Design review of a nanobody against Hyphomicrobium thioredoxin

The target was thioredoxin from Hyphomicrobium: MLALASNAQAAELIMVRQTGCSWCALWDREIGPIYPVSDEGRFAPLRHIDLRAPLPSFITKPVTVTPTFILVEDDREIGRITGYPGETFFWGMLSEIFELSSFGQNKPS

The starting nanobody, numbered sequentially along its chain, was: QVQLVESGGGLVQAGGSLRLSCAASGSISGFLTIGWYRQAPGKQRELVAAIFRRRGTDYADSVKGRFTLSRDNAKNTVYLQMNSLKPEDTAVYYCNVQAIDDYWGQGTQVTVSS

All structures and effects on binding described here were computed from models of the complex, not measured.

The first step, Phe52Met/Arg53Leu, changed the nanobody's CDR2. Phe52 lay against the target's helical residues Phe89, Gly92, Met93 and Glu96, while Arg53 only grazed Glu96. Predicted affinity stayed about level, and the starting design remained the current lead. Met52 kept only Gly92 and Glu96, and Leu53 made a backbone hydrogen bond to Glu96, which may have offset the lost packing.

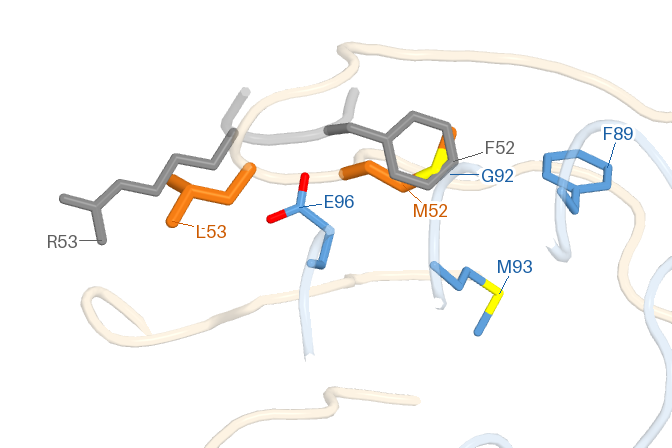
Phe52Met/Arg53Leu beside Phe89, Gly92, Met93 and Glu96, with old side chains gray, new ones orange and target residues blue. Throughout, dashed lines are the polar contacts of just the one model drawn; the text goes by what most predictions agree on, which may be fewer bonds.

Leu32Tyr/Arg55Asn replaced a CDR1 leucine resting on target Leu100 and a CDR2 arginine hydrogen-bonded to target Ser95. The pair was predicted to impair binding. Tyr32 reached further, adding target Gly79, Glu96, Ile97 and the backbone of Arg80, and Asn55 bonded to Ser95 and Glu96. However, binder Phe52 came off target Phe89, so accommodating the larger ring may have disturbed CDR2.

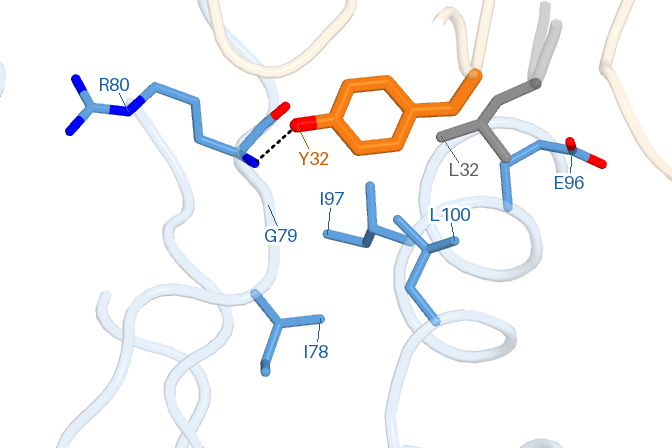
Leu32Tyr with target Ile78, Gly79, Arg80, Glu96, Ile97 and Leu100.

Ala50Val/Asp58Glu enlarged two CDR2 residues. Ala50 sat against target Phe89, and Asp58 lightly touched Thr88 and Phe89. Predicted affinity was essentially unchanged, and neither mutation was kept. Both new side chains met Phe89, apparently without net benefit.

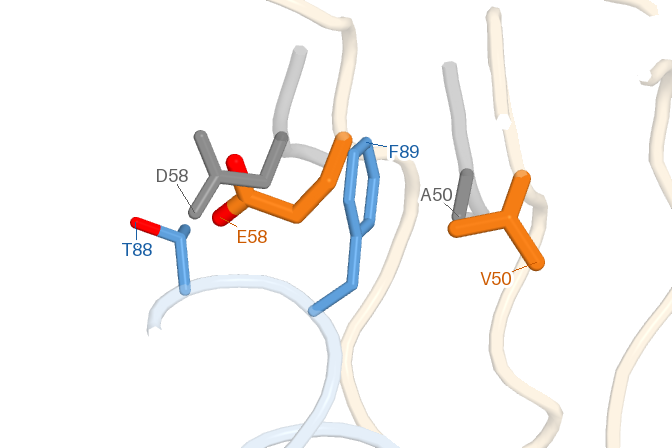
Ala50Val/Asp58Glu with target Thr88 and Phe89.

Asp58Phe/Tyr59Glu altered the same aspartate and its CDR2 neighbor, which was in marginal contact with target Phe89. Predicted affinity fell sharply. The model could not place the nanobody reliably, leaving no contacts to interpret. One possibility is that Tyr59 supports the nanobody's own structure in a way a carboxylate cannot.

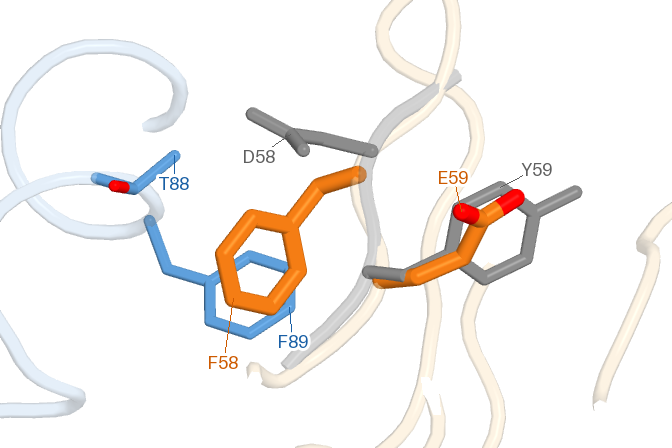
Asp58Phe/Tyr59Glu laid onto the earlier design's pose, with target Thr88 and Phe89.

Thr33Val/Asp102Glu came next. Thr33 in CDR1 skimmed target Glu96, and Asp102 in CDR3 had no consistent partner. Predicted affinity rose, and this became the current lead. Val33 settled against target Met93, while Glu102 just reached Thr82. Exchanging a hydroxyl for a methyl group plausibly suited the nonpolar methionine, although the step did not separate the two mutations.

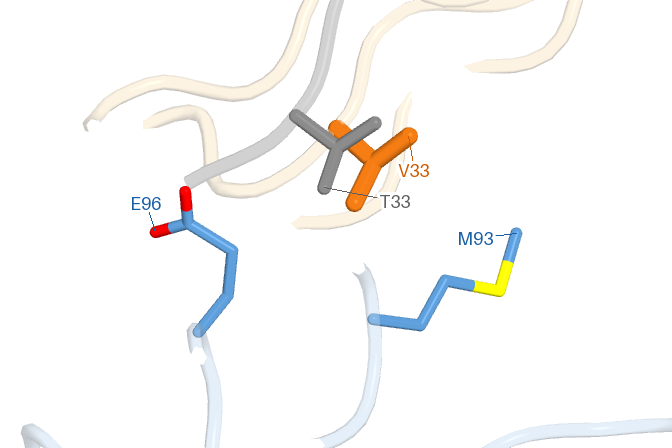
Thr33Val with target Met93 and Glu96.

Leu32Met/Arg54Gly changed the leucine on target Leu100 and a CDR2 arginine that lay along Glu96 and Glu99, with a backbone hydrogen bond to the former. The result was a large fall in predicted affinity, with no dependable binding geometry. Glycine removed a positive charge beside two glutamates and may have loosened the loop, though the more flexible Met32 could also have contributed.

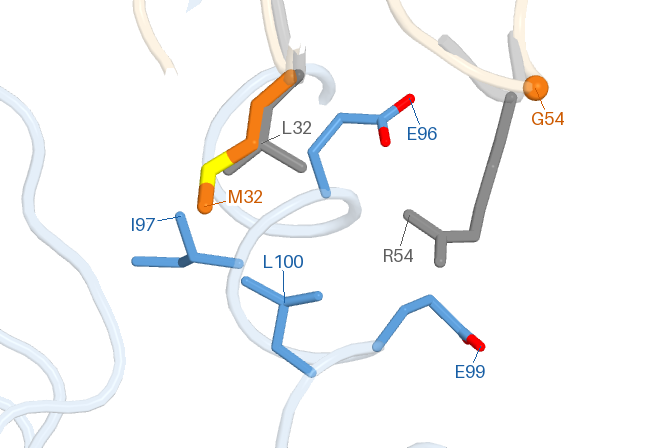
Leu32Met/Arg54Gly laid onto the earlier design's pose, with target Glu96, Ile97, Glu99 and Leu100.

Val33Ala/Tyr59Glu shortened the valine on target Met93 and replaced the tyrosine at the edge of Phe89. This was predicted to impair binding severely, and the arrangement of the complex became uncertain. Alanine probably offered Met93 too little surface, but Glu59 had now appeared in two large losses and might alone account for the result.

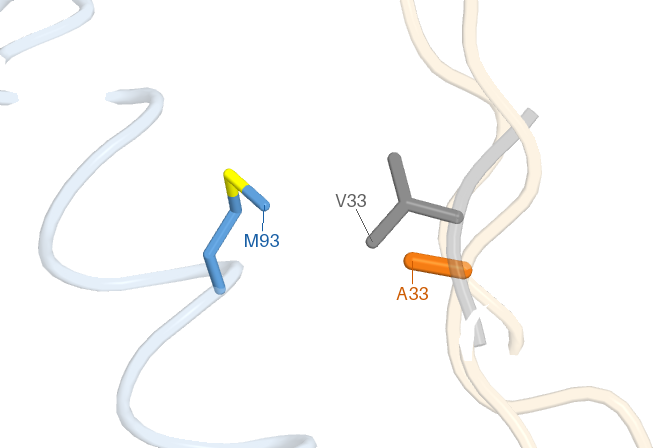
Val33Ala with target Met93.

Val33Met/Ile100Tyr lengthened the side chain facing target Met93 and replaced a CDR3 isoleucine that brushed target Lys61. Predicted affinity fell. Tyr100 made a backbone hydrogen bond to Lys61 and binder Glu102 closed on target Thr82, but Met33 scarcely touched Met93, and binder Arg53 lost the backbone bond to target Glu96 that it had in the current lead. A compact, branched residue may fit position 33 better than a long one.

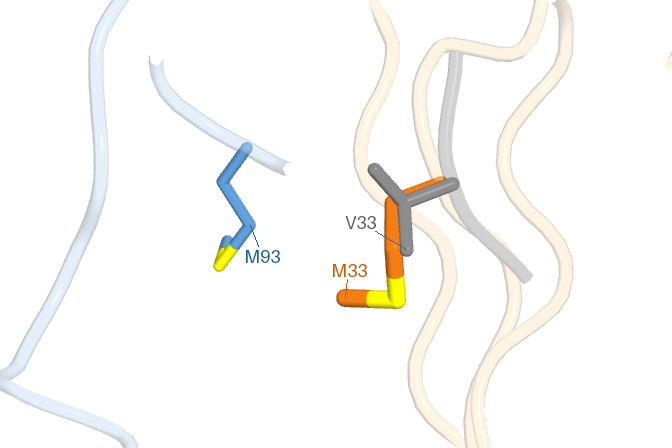
Val33Met with target Met93.

Ala50Ile/Tyr59Asp involved two residues facing target Phe89, the alanine closely and the tyrosine loosely. Predicted affinity dropped steeply, and no trustworthy placement emerged. Crowding at position 50 and the loss of the ring at 59 were both plausible causes.

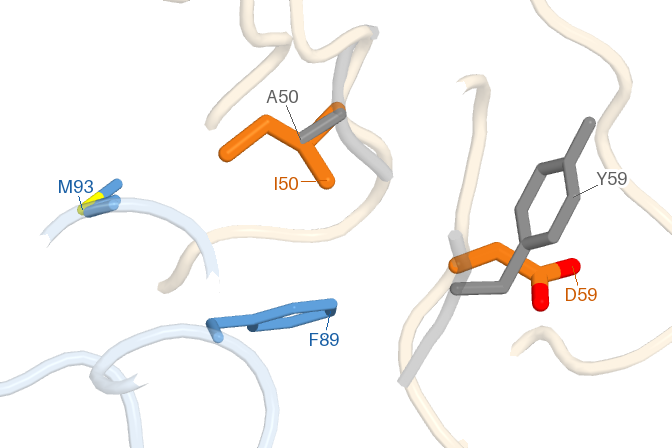
Ala50Ile/Tyr59Asp with target Phe89 and Met93.

Ala50Ile/Tyr59Leu changed the same two neighbors of target Phe89, this time without adding a charge. It too was predicted to impair binding greatly. Ile50 contacted target Phe89 and Met93, binder Ala60 moved against Phe89, and Leu59 stayed peripheral, while binder Phe52 lost its hold on Phe89. Isoleucine may have displaced Phe52, and negative charge at 59 could not explain every loss involving that position.

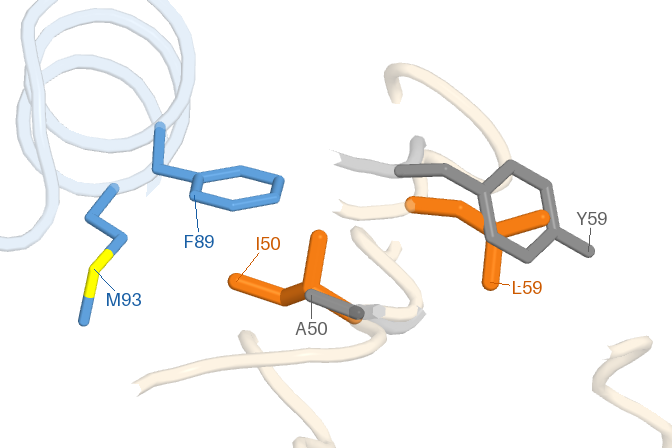
Ala50Ile/Tyr59Leu with target Phe89 and Met93.

Arg54Met/Glu102Asp removed the charge beside target Glu96 and Glu99 and restored the original residue at 102, where glutamate had grazed target Thr82. Predicted affinity declined. Met54 retained the packing and backbone bond with Glu96 but lost Glu99, Asp102 found no stable partner, and binder Arg53 lost its bond to Glu96. As with Gly54, the result suggested that this acidic patch prefers a positive side chain.

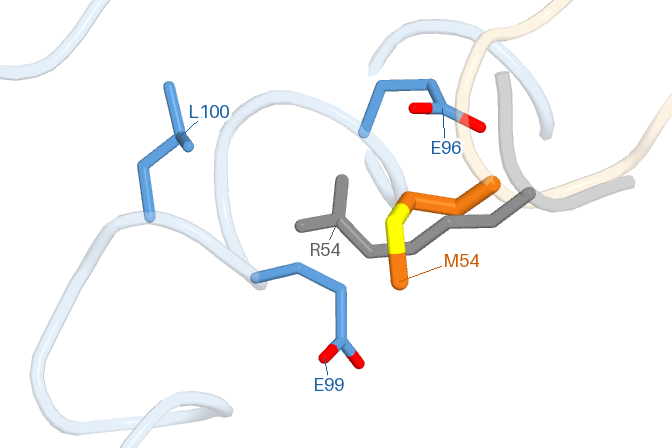
Arg54Met with target Glu96, Glu99 and Leu100.

Leu32Gly/Arg55Ile replaced the leucine on target Leu100 and the arginine that, in the current lead, rested on target Gly92. A steep fall in predicted affinity followed. Gly32 and Ile55 made only glancing contact with Glu96 and Gly92 respectively, and binder Phe52 no longer pressed on Glu96. Losing packing at several points along the target helix was the likely cost.

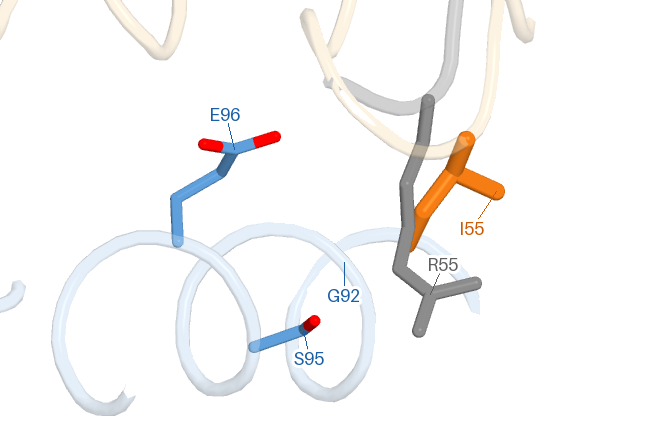
Arg55Ile with target Gly92, Ser95 and Glu96.

Phe52Tyr/Arg53Lys modified the ring covering target Phe89, Gly92, Met93 and Glu96, along with the arginine that had a backbone bond to Glu96. Predicted affinity rose substantially, and the variant became the current lead. Tyr52 kept all the ring's partners except Phe89, Lys53 hardly touched Glu96, and binder Leu47 left target Pro85. Meanwhile, binder Asp58 came to lie against target Thr88 and Phe89. CDR2 may have seated better, but these contacts did not fully explain so large a gain.

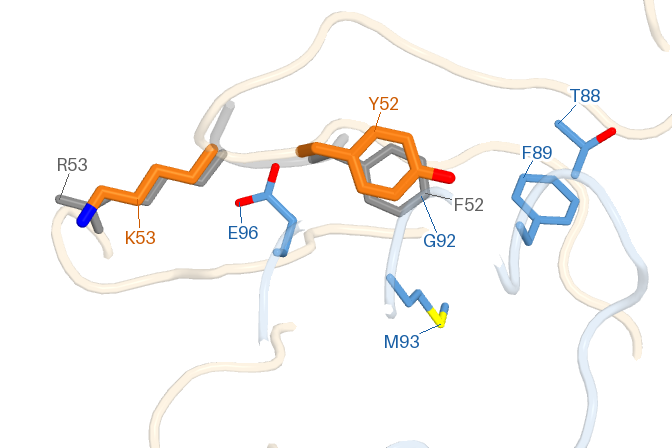
Phe52Tyr/Arg53Lys with target Thr88, Phe89, Gly92, Met93 and Glu96.

Thr57Ser/Gln98Leu changed one residue in CDR2 and one in CDR3, neither in regular contact with the target. The pair was predicted to improve binding and was carried forward into the current lead. Ser57 still had no lasting contact and Leu98 only approached target Arg80, but binder Asp101 formed a salt bridge with target Lys61. The benefit may therefore have been indirect, through a shift in CDR3.

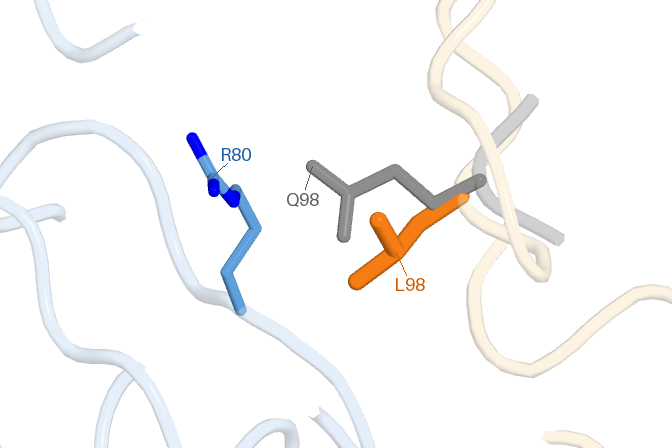
Gln98Leu with target Arg80.

Leu32Arg/Tyr52Gln replaced the leucine against target Leu100 and the tyrosine over Gly92, Met93 and Glu96. Predicted affinity fell heavily, and the model gave no reliable complex. Flexible polar side chains were probably poor substitutes for two residues that supplied nonpolar packing surface.

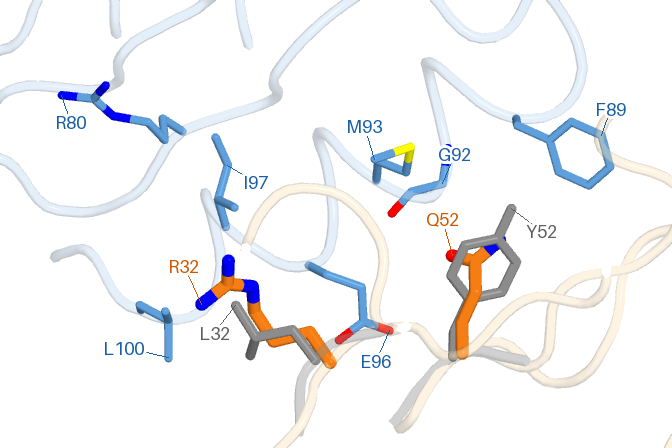
Leu32Arg/Tyr52Gln with target Arg80, Phe89, Gly92, Met93, Glu96, Ile97 and Leu100.

Tyr52His/Lys53Ala put a smaller ring where tyrosine covered target Gly92, Met93 and Glu96, and trimmed the lysine that skirted Glu96. The mutations were predicted to impair binding. His52 kept the same partners, Ala53 made a backbone bond to Glu96, and binder Arg55 met Gly92, but binder Asp58 lost target Thr88. Histidine may have been less able to maintain the seating seen with tyrosine.

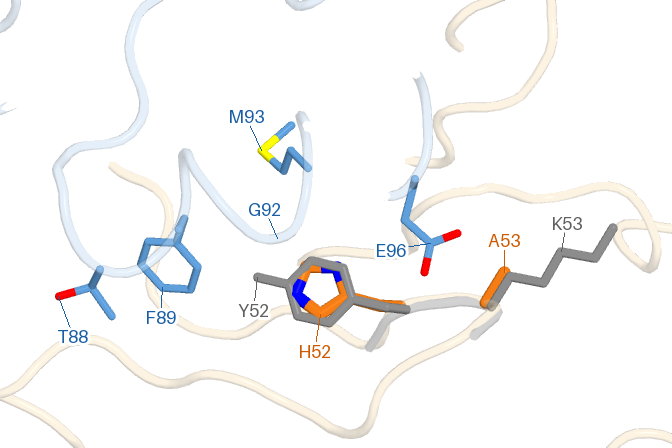
Tyr52His/Lys53Ala with target Thr88, Phe89, Gly92, Met93 and Glu96.

Lys53Tyr/Arg55Glu replaced the lysine near target Glu96 and the arginine hydrogen-bonded to Ser95. Predicted affinity went down. Tyr53 remained at the fringe of Glu96, and Glu55 held no persistent contact. The lost hydrogen bond and repulsion from the target's nearby glutamates were likely reasons.

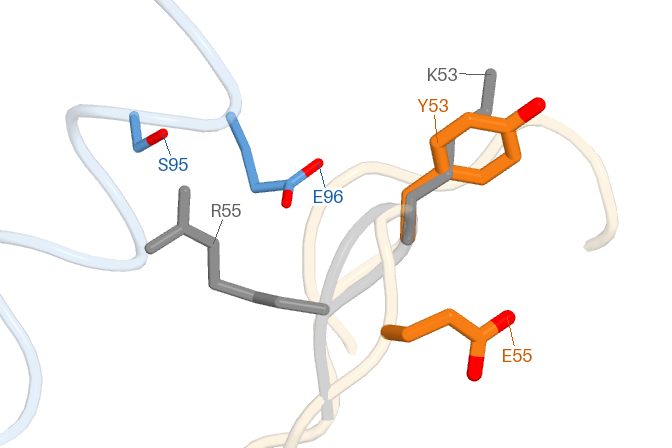
Lys53Tyr/Arg55Glu with target Ser95 and Glu96.

The best design overall combined Thr33Val/Asp102Glu, Phe52Tyr/Arg53Lys and Thr57Ser/Gln98Leu. Its predicted affinity was far above that of the starting nanobody, and its interface was modelled with confidence.

Its sequence was: QVQLVESGGGLVQAGGSLRLSCAASGSISGFLVIGWYRQAPGKQRELVAAIYKRRGSDYADSVKGRFTLSRDNAKNTVYLQMNSLKPEDTAVYYCNVLAIDEYWGQGTQVTVSS

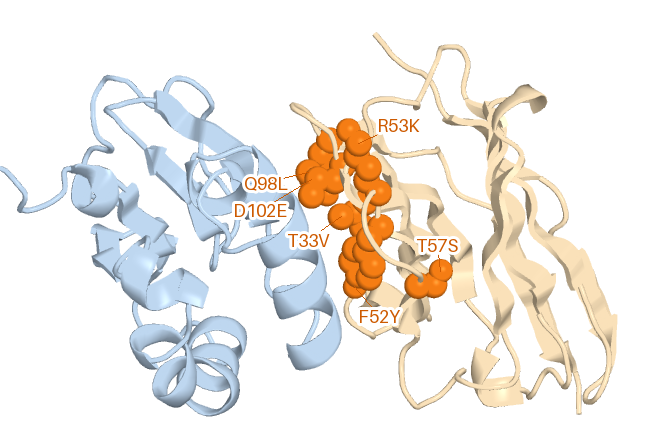
The final complex, with the target pale blue, the nanobody pale orange and side chains that differ from the start as orange spheres.

Taken together, the predictions favored a binder that covered the target's helical face from Thr88 to Leu100 with closely fitting side chains. Leu32 lay on target Leu100, a compact Val33 on Met93, and Tyr52 across Gly92, Met93 and Glu96. Tyrosine paired with Lys53 did best at position 52, although methionine paired with Leu53 matched the original residues. Binder Leu47, Ala50, Asp58 and Ala60 surrounded target Phe89, with Leu47 also reaching Pro85 in the final model. Among the polar contacts, the predictions favored arginine at 54, which lay along target Glu99 and formed a salt bridge with Glu96, and at 55, which bonded to Ser95. Beyond that face, binder Gln44 bonded to target Trp23, while binder Ile100 and Asp101 engaged target Lys61, although positions 44 and 101 were never varied.

The predictions disfavored replacing Leu32, Arg54 or Arg55, shrinking or lengthening Val33, and placing isoleucine at 50 or glutamine or histidine at 52. Every variant lacking Tyr59 suffered a large predicted loss despite that residue's slight contact, and added contacts alone did not guarantee a gain. Because all mutations were made in pairs, these preferences for individual positions remain inferences.